# Design review of a minibinder against an ArsR family transcriptional regulator

The target was an ArsR family transcriptional regulator from Actinomycetes, or possibly one domain of it.

Target sequence: MLKAFADPARLRLLSLIQSAPEGEVSVSDLTAPLGLSQPTVSHHLRILTEAGLIERDKRGVWAYYRIVPSAIAAIADLLTPPRKRATKKAR

Starting binder sequence: SKLKDEIKKLEKEGVAYEISVDIDDDGNKMYFISAAKGPDMEIDDSDDPEDVKVAEELYKAYKARNQ

All structures and binding effects described here came from computation, not measurement.

1. The complex with the binder bearing D to H at position 22 was likely looser than with the starting design, which remained the running best. On the binder's first strand, D22 had formed a salt bridge with target R46, whereas histidine rested against target P39. The lost charge pair may have contributed.

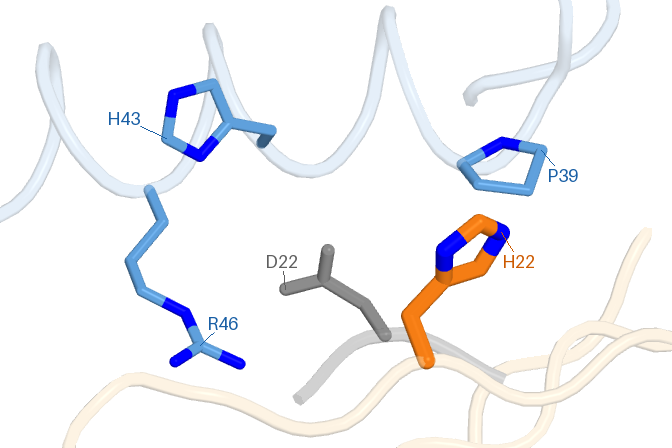
D to H at position 22, with the old side chain gray, the new one orange, and target P39, H43 and R46 blue. In every panel, a dashed line is a polar contact in that particular model; the text counts only contacts that most of the models share.

2. In predicted binding, F to T at position 32 was neither a gain nor a loss, and it was not kept. This second-strand residue retained its backbone hydrogen bond to target Q38. It traded packing against target S42 for a hydrogen bond there and packing against Q38, apparently an even exchange.

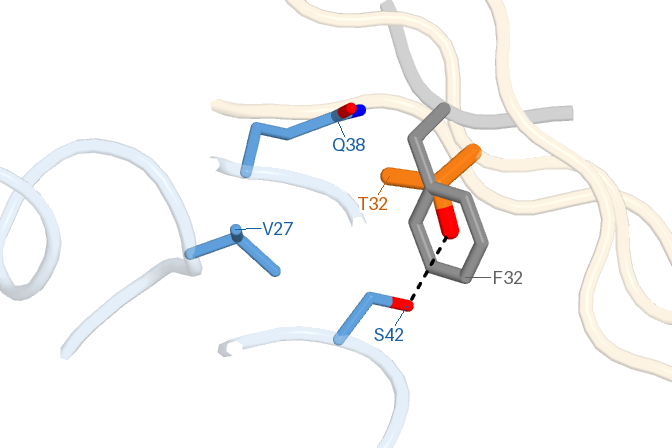
F to T at position 32, with target V27, Q38 and S42.

3. As a result of F to L at position 32, predicted affinity increased, giving a new running best. Leucine packed against target V27 and Q38 instead of S42, while the hydrogen bonds from binder positions 20 and 32 to Q38 disappeared. A smaller side chain that stayed hydrophobic may have fitted this helical surface better.

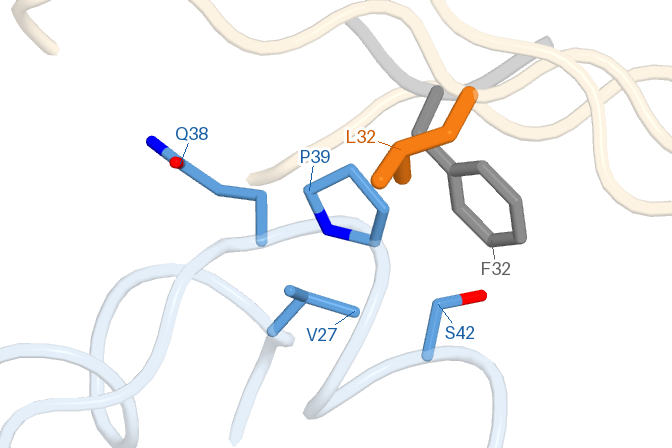
F to L at position 32, with target V27, Q38, P39 and S42.

4. With S to N at position 34 and D to E at position 44, the complex was likely looser than with the running best. On the second strand, N34 added a hydrogen bond to target Q38, and loop residue E44 preserved the salt bridge with target R56. Binder L32 and D40 lost their packing against target V27, but neither mutation could be blamed alone.

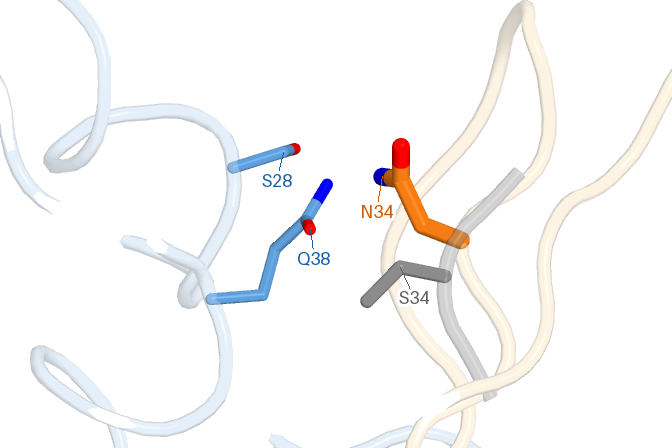
S to N at position 34, with target S28 and Q38.

5. In predicted binding, E to N at position 18 with M to R at position 41 was a large step backward. Binder E18 had only grazed target Q38, while M41, on the third strand, had lain against target V61 and W62. A charge may have suited that hydrophobic patch poorly, but the variant could not be placed reliably, leaving its contacts unknown.

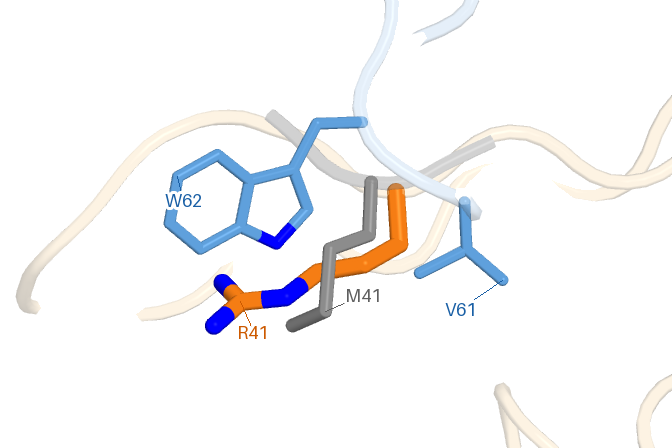
M to R at position 41, with target V61 and W62.

6. After P to W at position 39 and I to W at position 43, expected affinity fell sharply. The binder's loop proline had packed against target W62 and Y64, and its third-strand isoleucine against target V61. No dependable binding arrangement emerged, so crowding by either large ring was only a possible explanation.

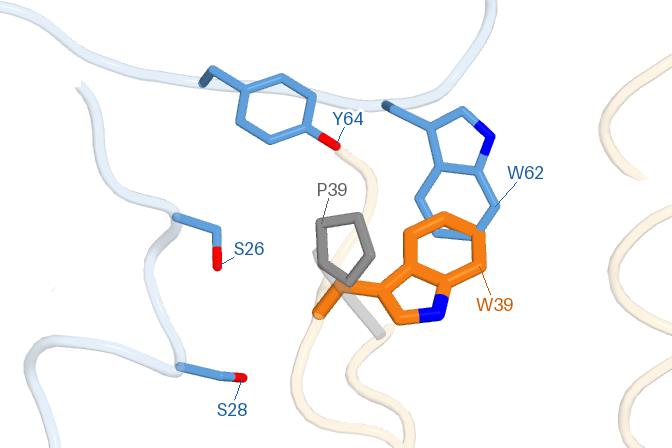
P to W at position 39, laid onto the earlier design's pose, with target S26, S28, W62 and Y64.

7. The binder bearing D to T at position 44 likely formed a far looser complex than the running best. The loop aspartate had made a salt bridge with target R56, which neutral threonine scarcely reached. Charge seemed to matter here, consistent with the milder setback in variant 4, where glutamate kept the bridge.

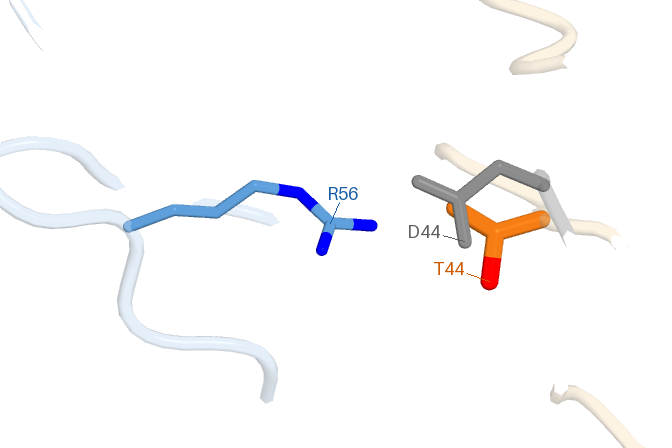
D to T at position 44, with target R56.

8. For modelled binding, D to H at position 22 with V to I at position 52 was a step backward. Histidine hydrogen-bonded to target R46 and packed against it, but the salt bridge was gone. Position 52, in the binder's second helix, had no lasting target contact in either form, which together with variant 1 pointed toward the histidine.

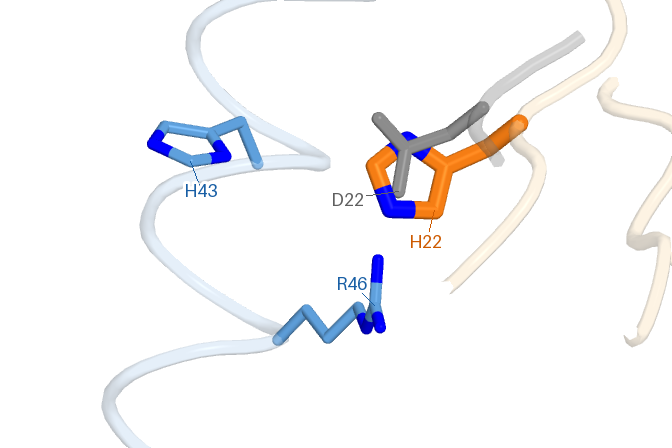
D to H at position 22, with target H43 and R46.

9. As a result of D to T at position 40, computed affinity rose, and the mutation was carried forward. This loop residue still hydrogen-bonded to target S26 and S28 and packed against V27, though it lost its bonds to the backbone of target V27 and A63. A small neutral side chain may have been easier to bury than a charged one. Elsewhere, binder D22 gained a hydrogen bond to target S42.

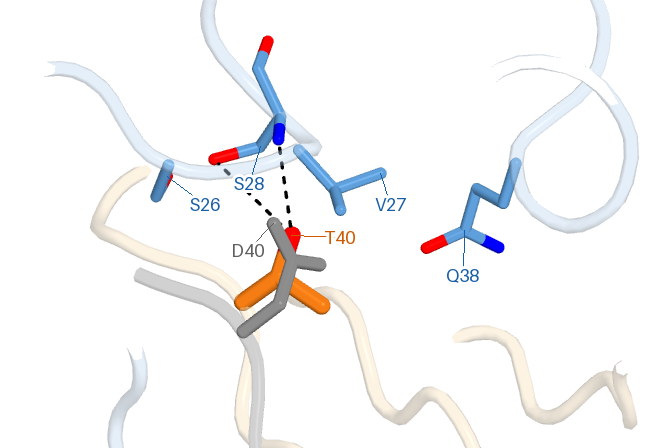
D to T at position 40, with target S26, V27, S28 and Q38.

10. With D to W at position 24 and T to W at position 40, the complex was likely looser than with the running best. On the first strand, W24 touched target H43 as well as R46. Binder W40 packed broadly against target V25, S26, V27, L30, L45 and Y65, but gave up the hydrogen bonds to S26 and S28. Added bulk apparently did not repay the lost polar contacts, although the mutations were not separated.

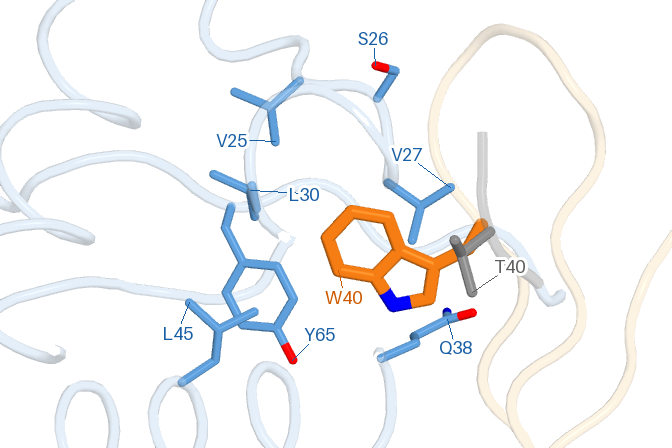
T to W at position 40, with target V25, S26, V27, L30, Q38, L45 and Y65.

11. In predicted binding, combining E to P at position 18, V to A at position 21 and D to H at position 22 was a setback. Binder position 18 lost a hydrogen bond to target Q38, and position 21 remained marginal. H22 leaned on target H43 in place of the bonds to S42 and R46. Proline could also have disturbed the first strand, so the cause was unresolved.

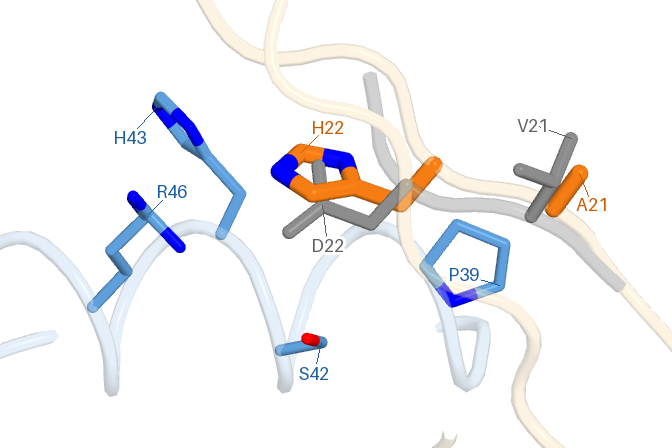
D to H at position 22 and V to A at position 21, with target P39, S42, H43 and R46.

12. Following L to I at position 3, D to Y at position 24 and P to L at position 39, expected affinity decreased. The first two left their contacts essentially unchanged. Binder L39 kept target W62 and gained a backbone hydrogen bond to target S28, but lost target Y64. Proline's rigid ring may have held the loop better against that aromatic pair, though its role was not isolated.

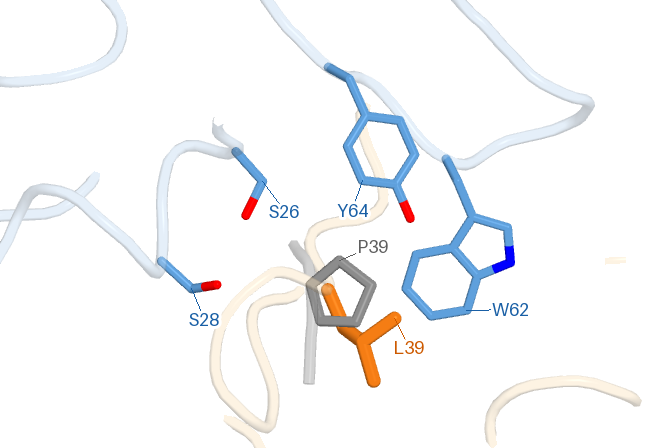
P to L at position 39, with target S26, S28, W62 and Y64.

13. The binder bearing D to H at position 22 and S to A at position 34 likely bound more loosely than the running best in the model. Histidine packed against target P39 and H43 without aspartate's bonds to S42 and R46. Alanine, lacking a hydroxyl, touched target Q38 without serine's hydrogen bond. Either polar loss could have mattered.

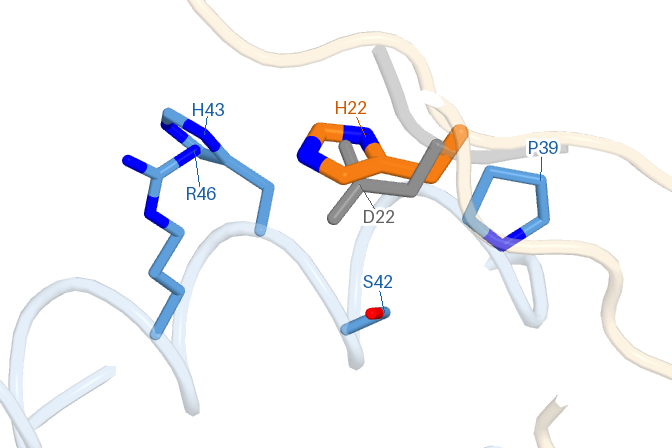
D to H at position 22, with target P39, S42, H43 and R46.

14. In computed binding, K to A at position 12, I to V at position 23 and G to L at position 38 together were an improvement, and all were kept. Neither A12, in the binder's first helix, nor V23, on its first strand, held a steady target contact. Loop residue L38 retained glycine's backbone hydrogen bond to target S28. Binder T40 regained its backbone pairing with target A63, but the mutated residues' own contacts did not explain the gain.

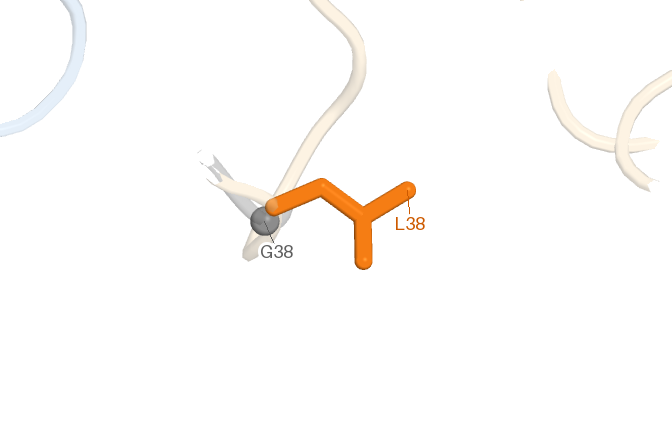
G to L at position 38, with no target residue near enough to be drawn.

15. With D to Q at position 22, predicted affinity held, and the running best kept aspartate. Glutamine replaced the salt bridge to target R46 with a hydrogen bond, lost the hydrogen bond to target S42 and added packing against H43. Binder D24 picked up a salt bridge with R46, but it had also done so in variants 11 and 13. Charge at position 22 thus seemed dispensable here, perhaps because a flexible amide fitted better than histidine's ring.

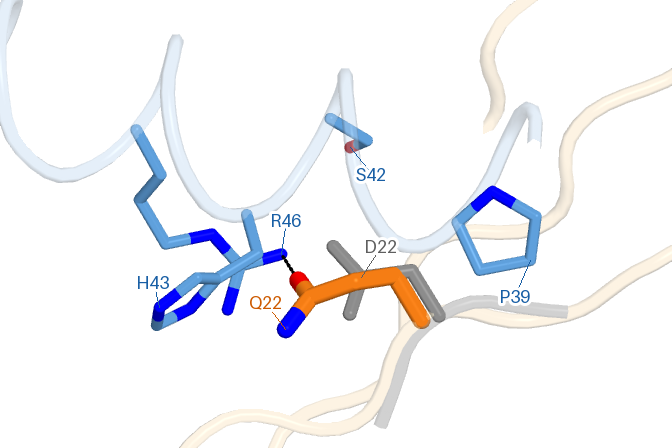
D to Q at position 22, with target P39, S42, H43 and R46.

16. With V to I at position 21 and E to F at position 42, the complex was likely far looser than with the running best. Binder position 21 still only brushed target P39. On the third strand, F42 preserved the backbone hydrogen bonds to target K58 and V61 but lost the salt bridge with R56 and the hydrogen bond to Y65. Those side-chain losses were the more plausible cause.

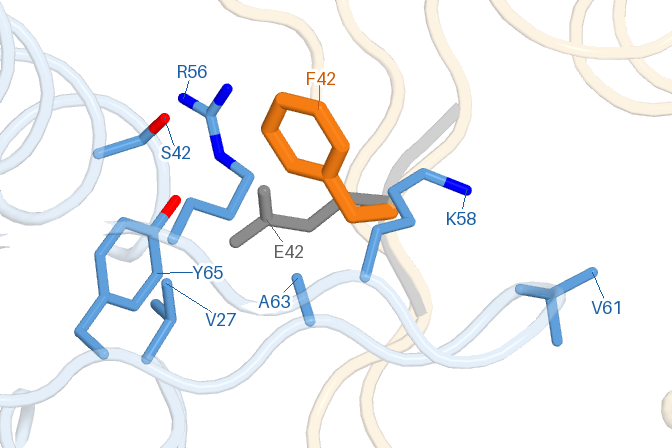
E to F at position 42, with target V27, S42, R56, K58, V61, A63 and Y65.

17. In predicted binding, I to V at position 19 with N to R at position 28 improved on the running best and replaced it. Binder position 19 had no stable target contact before or after. On the second strand, R28 made a backbone hydrogen bond to target R46 that asparagine had lacked. R46 also gained a backbone hydrogen bond with binder D22 and a salt bridge with binder D24. This fuller network may have helped, though neither mutation was tested alone.

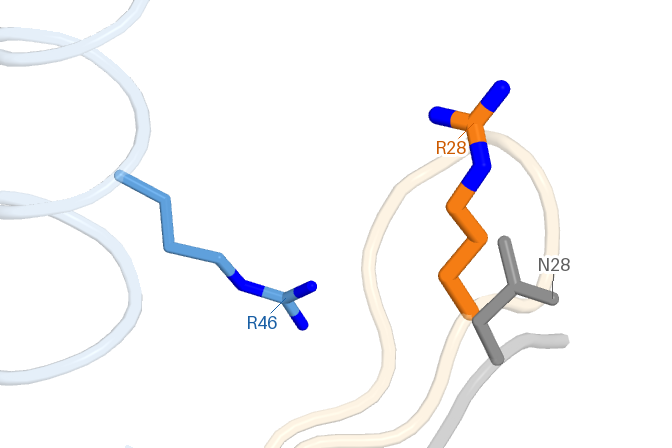
N to R at position 28, with target R46.

18. As a result of M to E at position 30, S to E at position 34 and E to H at position 42, modelled affinity dropped steeply. Binder position 30 exchanged packing against target R46 and R56 for a hydrogen bond to S42 and a salt bridge with R56, while E34 bonded to target Q38. Binder H42 had only a hydrogen bond to R56 and lost target Y65. The new polar contacts apparently could not replace what methionine and glutamate had supplied.

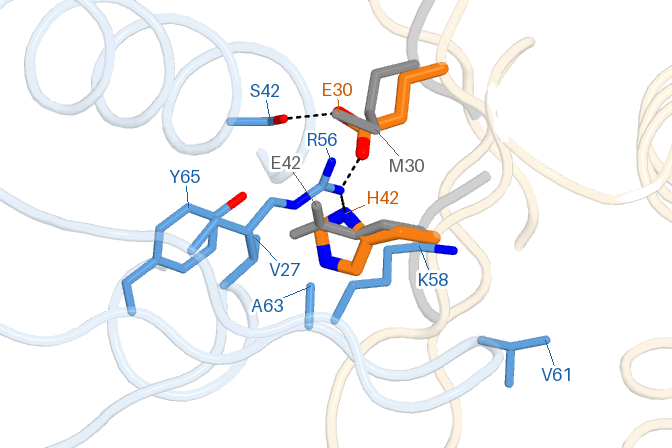
E to H at position 42 and M to E at position 30, with target V27, S42, R56, K58, V61, A63 and Y65.

The best design overall was variant 17, predicted to bind far better than the start, with a confidently modelled interface. It carried the mutations from variants 3, 9, 14 and 17, giving A12, V19, V23, R28, L32, L38 and T40.

Final binder sequence: SKLKDEIKKLEAEGVAYEVSVDVDDDGRKMYLISAAKLPTMEIDDSDDPEDVKVAEELYKAYKARNQ

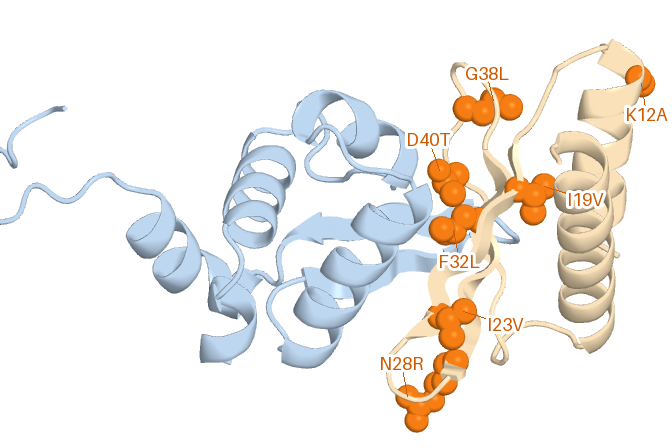
The whole final complex, with the target pale blue, the binder pale orange and side chains that differ from the start as orange spheres.

The predictions favored acidic binder residues facing the target's basic ones: E42 against target R56 and Y65, D22 and D24 around target R46, and D47 near target K58. Glutamine was tolerated at position 22. D44 appeared worth keeping, although its salt bridge was absent from the final model.

They also favored modest side chains near target V27 and Q38, with hydrophobic L32 and neutral, polar T40 each helping on its own. Binder M30 packed against target R46 and R56, while nonpolar binder P39, M41 and I43 covered target V61, W62 and Y64.

The clearest choices to avoid were histidine at position 22 and threonine at 44. Replacing binder P39, M41 or E42, or putting large aromatics at 24, 40 or 43, also fared poorly, though these were tried only alongside other mutations.